The target is a GCN5-like N-acetyltransferase from Fictibacillus, possibly one domain of it: MFYLQIDDEISLKLLEKKEAPLFFQMTEQSRDHLRQWLGWVDYTRTLKDSKQFIKAALQKYEEMSDVVTLVWYRGTPAGSLALYDIKWNNYSASIGYWLVKGLEGNGIMSRACSGLISYAFSSLQLNRLELRAALGNKKSRAIAERLGFTNEGTLQQGEWLYDHFTDVVLYRMLAEEWKH

The starting design is a 74-residue minibinder: SARELLALFGNKPIRRGMFIVVRKASKSDDPEVRAKAAVVRRYLMGESLDEMSDADRELFLSALPDFLREAERQ

Co-folded model of the target and the binder:
């Protein structure tokens, strides 16, 4: 079972079936905030939708293509952080995350991401990590920039977000660049 | 020796091959092959051998020679 102790306050635990009610509640509490930039939120309408998401995520974990975690801050669920689309032939993967509304400003996600990046480069021996954020998503972009990701460009109209296209910034980190 | 086989996990092409082999083995019709794949997957995903039960560690070590040989063919 995946577990990663980041520091005294923060740990990552594999999202499991028993956490479906908690995961749904976290989504409900943050729905309006999350849907501004995340296209999956409106399709998670019931507990059953969260259970189906977790089932699919666990299947991908068994196939070693995704690691979807809950971020725990001082014993309280603070958000979700995932390593996804692991391409073993290319030694690459993507990072995605969201934080429960109201927990911004505590450095939680930056610290959690730092630990996951180190795990990906050291334990998984990956070479390249990608992070995509909508051009207007200043908070998500600030995390990538603070962690030292390189902006490789803007994917114009790269994502359909409910009723419009949005531009997406592609950030990347290489193993040789990661000093932490 | 087990130490020598474990050192091969530091070789990036062999490690890539191990992920491919374990993925295939996880879908095997043979329950023993699936059980071997499960413990090798745990190690590849960062679990230390010290965290495994004695039975799981023994199963892991028994799987290494064949899995590594197949990994080199990938």
């Amino acid at each position: 079972m995946f577990y990663l102790q980041i520091d005294d306050e923060i740990s990552l635990k594999l999202l499991e079936k028993k956490e479906a009610p908690l995961f749904f509640q976290m989504t409900e509490q943050s729905r309006d905030h999350l849907r501004q930039w995340l296209g999956w939120v409106d399709y998670t309408r019931t507990l059953k939708d969260s259970k189906q998401f977790i089932k699919a995520a666990l299947q991908k974990y068994e196939e070693m293509s995704d690691v979807v975690t809950l971020v725990w801050y001082r014993g309280t669920p603070a958000g979700s952080l995932a390593l996804y689309d692991i391409k073993w032939n290319n030694y690459s993967a993507s990072i995605g995350y969201w934080l429960v509304k109201g927990l911004e400003g505590n450095g939680i996600m930056s610290r959690a991401c730092s630990g996951l990046i180190s795990y990906a480069f050291s334990s998984l021996q990956l070479n390249r990590l990608e992070l995509r954020a909508a051009l207007g998503n200043k908070k998500s972009r600030a995390i990538a920039e603070r962690l030292g990701f390189t902006n490789e460009g803007t994917l114009q109209q790269g994502e359909w977000l409910y009723d419009h296209f949005t531009d997406v910034v592609l950030y990347r980190m290489l193993a040789e660049e990661w000093k932490h | 020796s087990a130490r020598e086989l474990l050192a091969l996990f530091g070789n990036k092409p062999i490690r890539r091959g191990m992920f491919i082999v374990v993925r295939k083995a996880s879908k095997s019709d043979d329950p023993e092959v699936r059980a071997k794949a499960a413990v090798v997957r745990r190690y590849l995903m960062g679990e230390s051998l010290d965290e495994m039960s004695d039975a799981d560690r023994e199963l892991f070590l028994s799987a290494l020679p064949d899995f590594l040989r197949e990994a080199e063919r990938q």

The site mixes the target's hydrophobic M64, W88, Y91 and L124 with polar groups, including the backbone at S123 and Q125. The binder initially meets it with K12, R15, R16, F19 and V22 on helix 2, and R41 and M45 on helix 3. Every structure and outcome here is predicted by computer rather than measured. Each candidate is made from, and compared with, the best design so far: the baseline.

## Position 38

What happens with A to K at position 38, on helix 3? The replacement is predicted to be harmless. Neither side chain makes steady contact with the target, and the baseline keeps alanine.

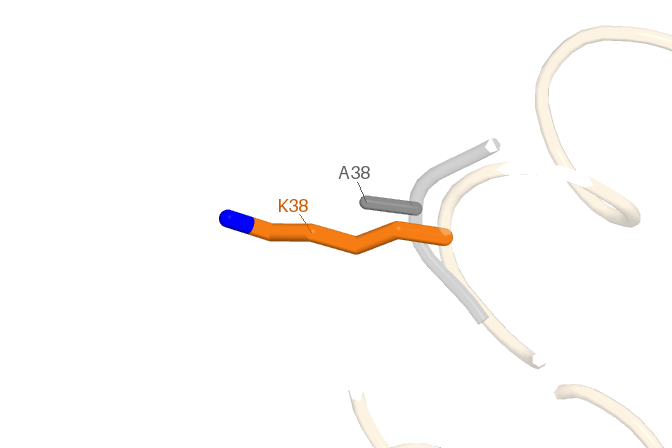
A to K at position 38, with the old side chain gray and the new orange; target residues, blue elsewhere, are too distant to draw. In every panel, a dashed line is a polar contact in that particular model; the discussion ignores those that don't recur across predictions.

## Position 12

Can helix 2 accept K to G at position 12? This candidate scores below the baseline. Lysine rests against target Y91 and hydrogen-bonds to the backbone of Q125, whereas with glycine the binder cannot be placed reliably. Losing those contacts may be responsible, as may glycine's tendency to loosen helices.

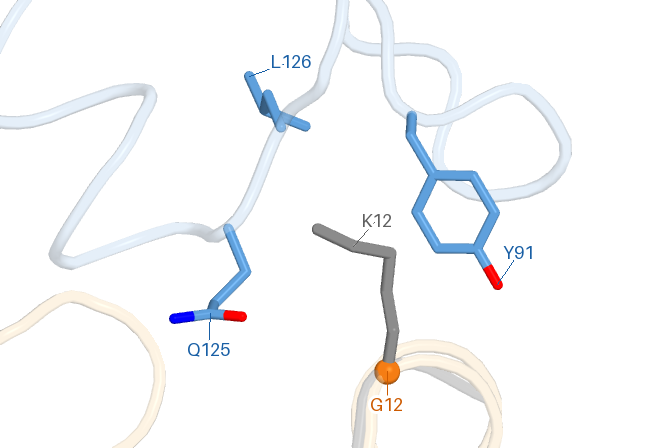
K to G at position 12, overlaid on the baseline pose, with target Y91, Q125 and L126.

## Position 20

Does I to V at position 20, on helix 2, matter? The modelled interface holds steady. Isoleucine only grazes target N89, so the smaller valine, with no lasting contact, probably gives up little. Isoleucine stays.

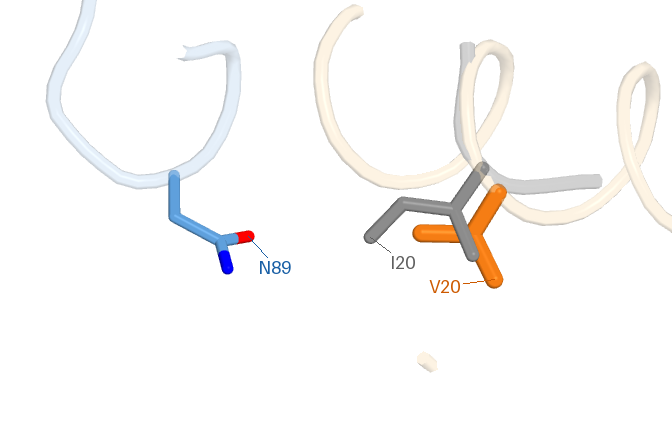
I to V at position 20, with target N89.

## Position 41

What about R to Y at position 41, on helix 3? The modelled interface improves, making this the new baseline. Arginine lies against target E62 and M64, while tyrosine meets Y61 and M64, plausibly good partners for a ring.

The binder also shifts, which may contribute. Its K12 loses the Y91 contact and Q125 hydrogen bond, its R15 settles against S123, and its R16 trades packing against N89 for contact with Q125, including a backbone hydrogen bond.

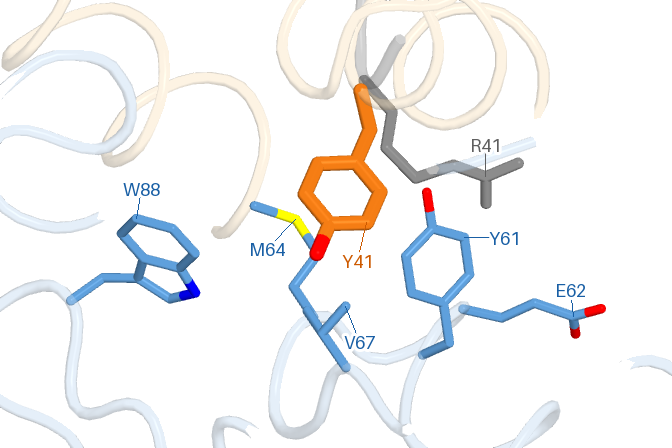
R to Y at position 41, with target Y61, E62 and M64.

## Positions 12 and 16

How does helix 2 take K to Y at position 12 with R to W at position 16? The pair is expected to hurt badly. Both original residues touch target Q125, and arginine also bonds to its backbone and contacts Y91. With the bulky rings, no dependable pose emerges, and the blame cannot be divided.

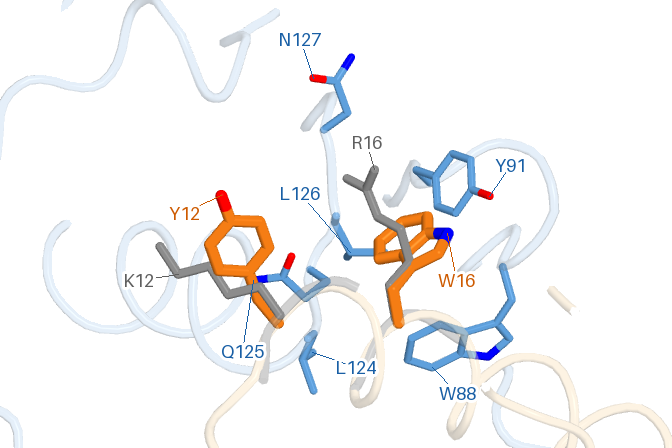
K to Y at position 12 and R to W at position 16, overlaid on the baseline pose, with target W88, Y91 and Q125.

## Position 19

What does F to Y at position 19, on helix 2, do? It is predicted to be harmful. Both rings nestle against target W88, S123 and L124, and tyrosine adds a hydrogen bond to the S123 backbone. However, binder R15 stops packing against S123, and binder E47 loses its bond to the target's M1 backbone. Burying the hydroxyl may cost more than it returns.

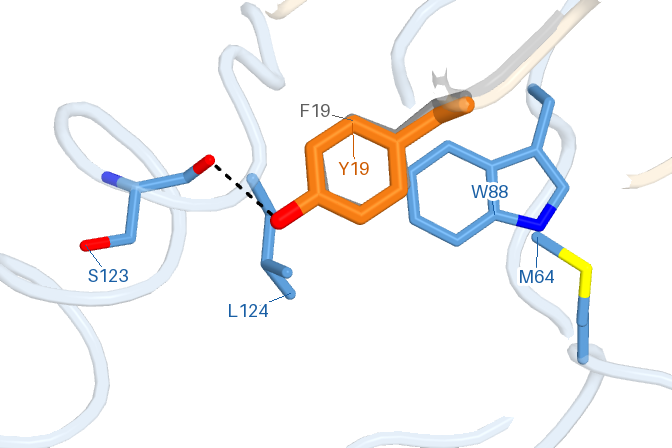
F to Y at position 19, with target W88, S123 and L124.

## Position 41 again

And removing a hydroxyl, with Y to F at position 41? This scores above the baseline and is carried forward. Either ring contacts target Y61 and M64, so the contacts do not explain the gain.

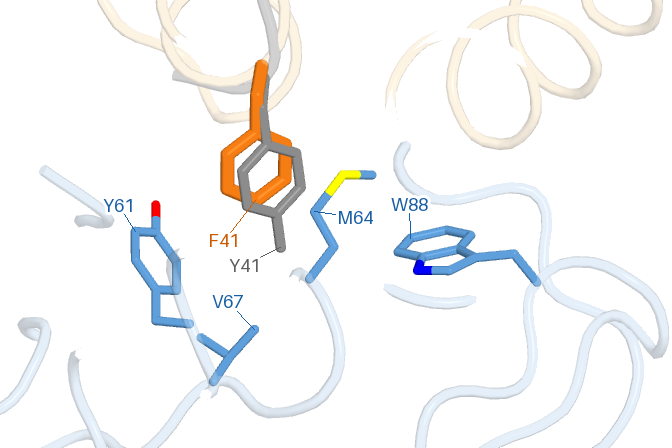
Y to F at position 41, with target Y61 and M64.

## Position 47

How does a loop respond to E to W at position 47? The modelled interface deteriorates sharply. Glutamate merely brushes target M1, yet tryptophan leaves the binder's placement uncertain. So faint a contact explains little, though the large ring might crowd the interface's edge.

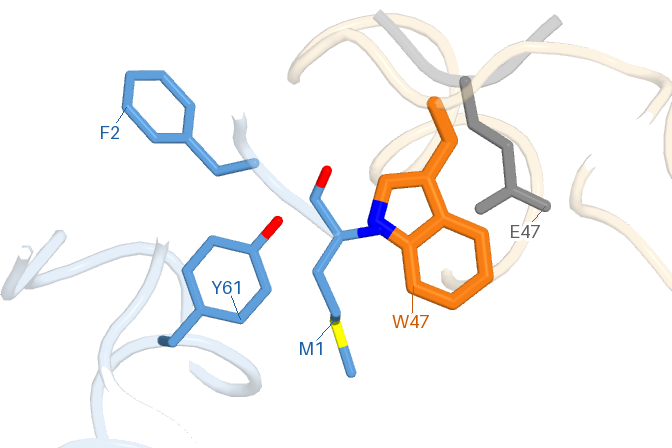
E to W at position 47, with target M1, F2 and Y61.

## Position 45

Is M to Q at position 45, on helix 3, an even trade? It scores far below the baseline. Methionine sits against target F2 and L124, while glutamine yields no trustworthy pose. Although similar in length, a polar amide probably suits those oily neighbours poorly.

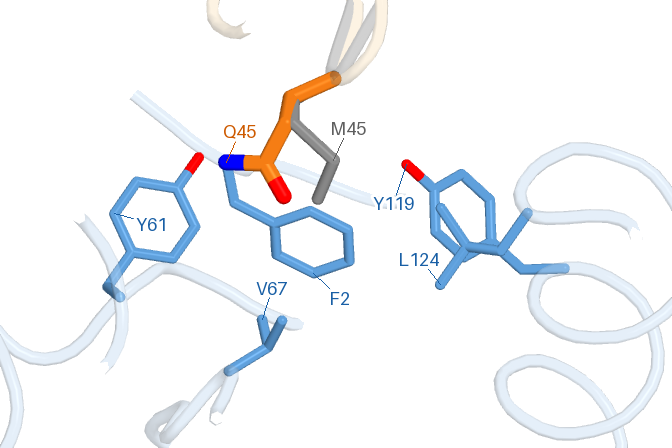
M to Q at position 45, overlaid on the baseline pose, with target F2, Y119 and L124.

## Position 19 with F41

With binder F41 in place, how does F to Y at position 19 fare? It is predicted to be very harmful. The binder shifts, and the ring keeps target W88 but exchanges S123 and L124 for M64. Binder R16 moves from target Q125 to N89, while target Y91 gains binder K12 and loses I20. This partial return to the starting arrangement suggests that the hydroxyl disturbs the fit.

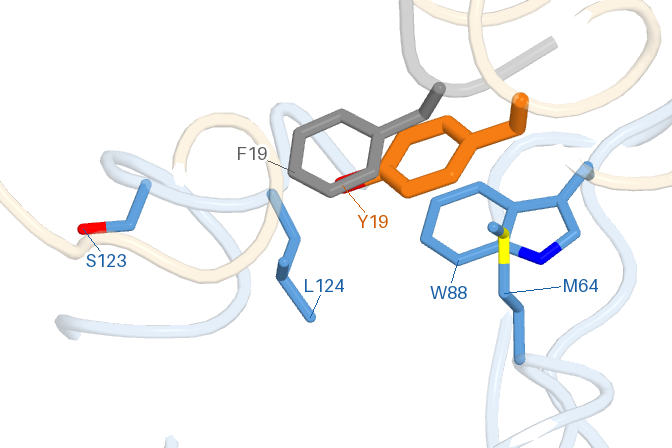
F to Y at position 19, with target M64, W88, S123 and L124.

## Position 23

What follows from R to N at position 23, on helix 2? The replacement is expected to help, and joins the baseline. Asparagine keeps arginine's contacts with target M64 and W88 but drops its hydrogen bond to the E63 backbone. Perhaps a short, neutral side chain is easier to accommodate, although the contacts alone show no advantage.

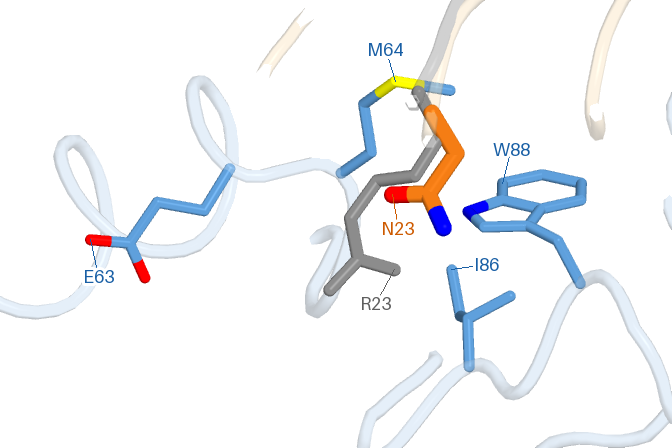
R to N at position 23, with target E63, M64 and W88.

## Position 61

Does L to Y at position 61, on the binder's helix 4, change anything? The candidate scores about level with the baseline. Neither residue steadily engages the target, and leucine remains.

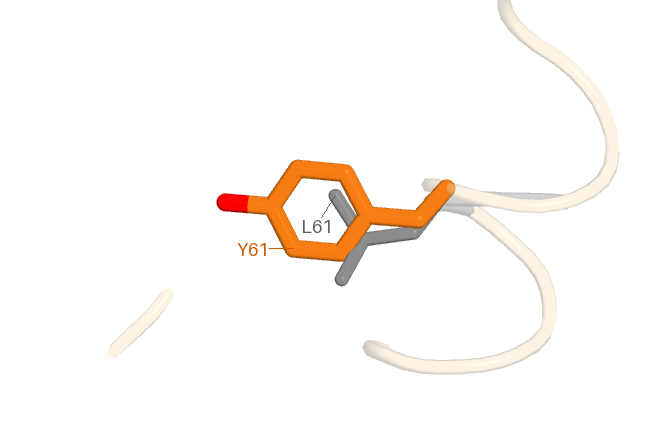
L to Y at position 61 of the binder, with no target residue near enough to draw.

## Position 19 with N23

Now that the binder carries N23, what of F to Y at position 19? The modelled interface deteriorates. Tyrosine retains target W88, S123 and L124 and adds the S123 backbone hydrogen bond, which again seems too little to offset a polar group here.

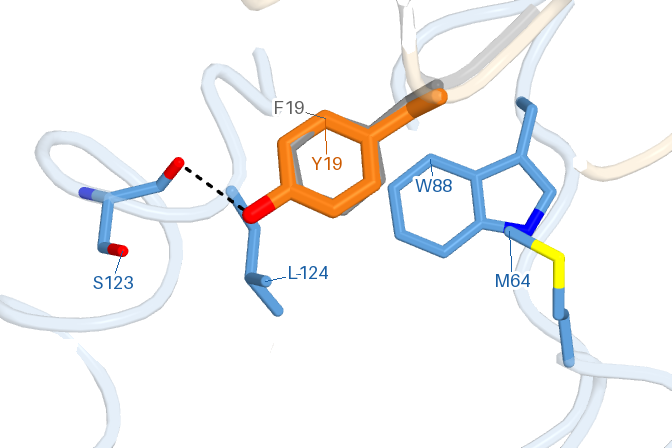
F to Y at position 19, beside target W88, S123 and L124.

## Position 16

Can helix 2 take R to M at position 16? This is expected to hurt greatly. Methionine preserves the packing against target Y91 and Q125 but loses the bond to the Q125 backbone. Arginine's charged, hydrogen-bonding tip therefore appears important, and a backbone hydrogen bond gained between binder M45 and target Y119 does not compensate.

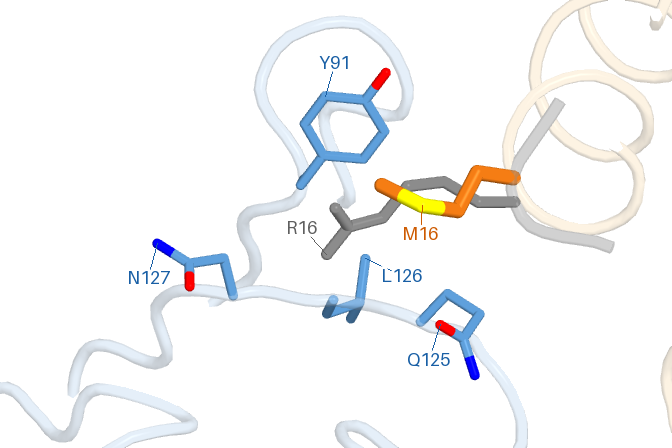
R to M at position 16, with target Y91 and Q125.

## Positions 12 and 41

What if K to G at position 12 accompanies F to I at position 41? The candidate scores far below the baseline. Previously lysine touches target Q125 and phenylalanine touches Y61 and M64; now the pose is unresolved. Glycine alone is unfavorable in the starting design, but isoleucine's share is unknown.

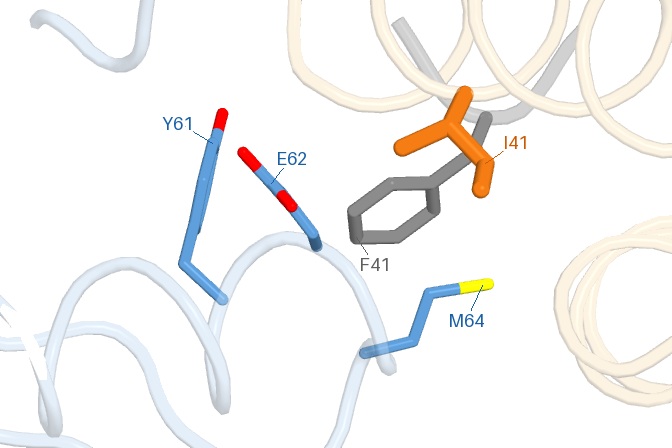
F to I at position 41, with target Y61, E62 and M64.

## Methionine at position 19

How about a flexible hydrophobic chain, with F to M at position 19? The modelled interface deteriorates severely. Methionine reaches target W88 and L124 but loses S123, while the backbone of binder M45 gains a bond to target Y119. A flat ring probably fills this space better.

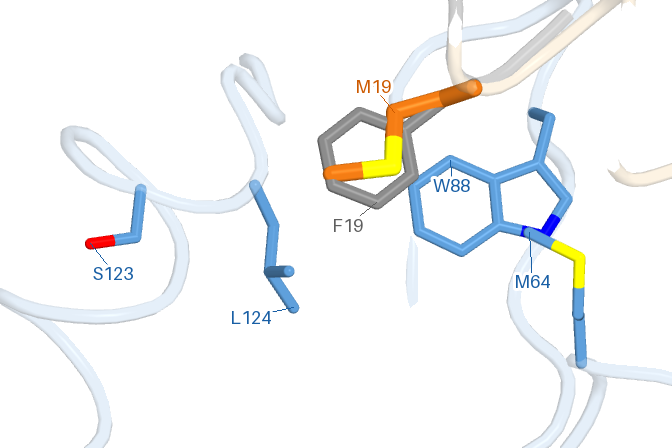
F to M at position 19, with target W88, S123 and L124.

## Position 33

What comes of V to T at position 33, on helix 3? It is predicted to be harmless, plausibly because neither residue holds a target contact. The baseline keeps valine.

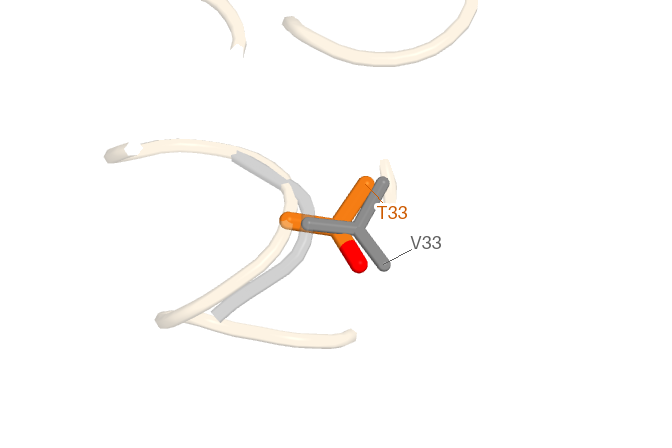
V to T at position 33, with no target residue close enough to show.

## Positions 20 and 41

How do I to V at position 20 and F to Y at position 41 combine? Together they are predicted to be helpful, and both are kept. Valine retains target Y91 but gives up W88, and the ring at 41 still meets target Y61 and M64. The contacts do not explain the gain, and neither replacement earns sole credit. Since earlier baselines are indifferent to valine and prefer phenylalanine, context seems to matter.

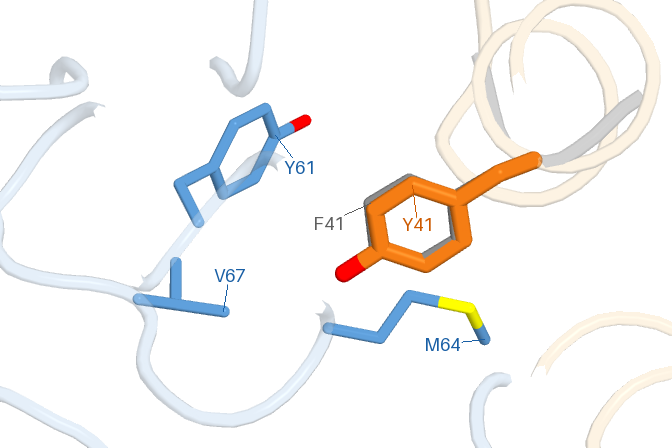
F to Y at position 41, with target Y61, M64 and V67.

## What the target wants

That candidate is the best overall, scoring far above the start with V20, N23 and Y41: SARELLALFGNKPIRRGMFVVVNKASKSDDPEVRAKAAVVYRYLMGESLDEMSDADRELFLSALPDFLREAERQ

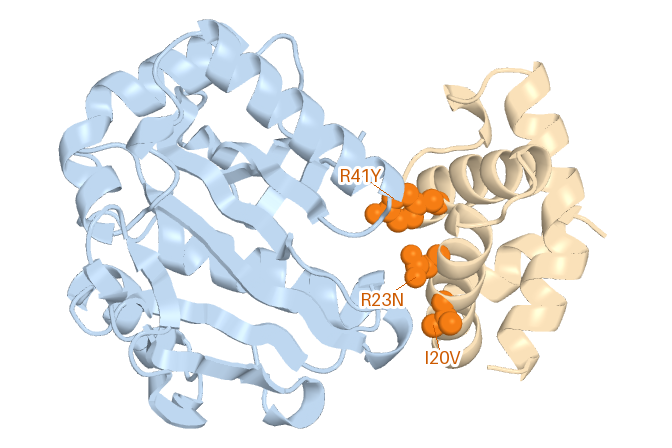
The final complex, with the target pale blue, the binder pale orange and side chains that differ from the start as orange spheres.

The predictions favor a hydrophobic centre on binder helices 2 and 3: phenylalanine at 19 against target W88 and L124, methionine at 45 against F2 and L124, and an aromatic ring at 41 against Y61 and M64. Compact binder residues surround it, with V20 on target Y91, V22 on M64, and N23 on M64 and W88. On the polar side, they favor lysine at 12 and arginine at 16 beside target Q125. Binder R15 bonds to the target's S123 backbone, though, like V22, it is never varied.

They disfavor glycine at 12, methionine at 16, paired aromatics at 12 and 16, tyrosine or methionine at 19, glutamine at 45 and tryptophan at 47. The replacements tried away from the site change little, and within it an extra hydrogen bond does not guarantee better predicted binding.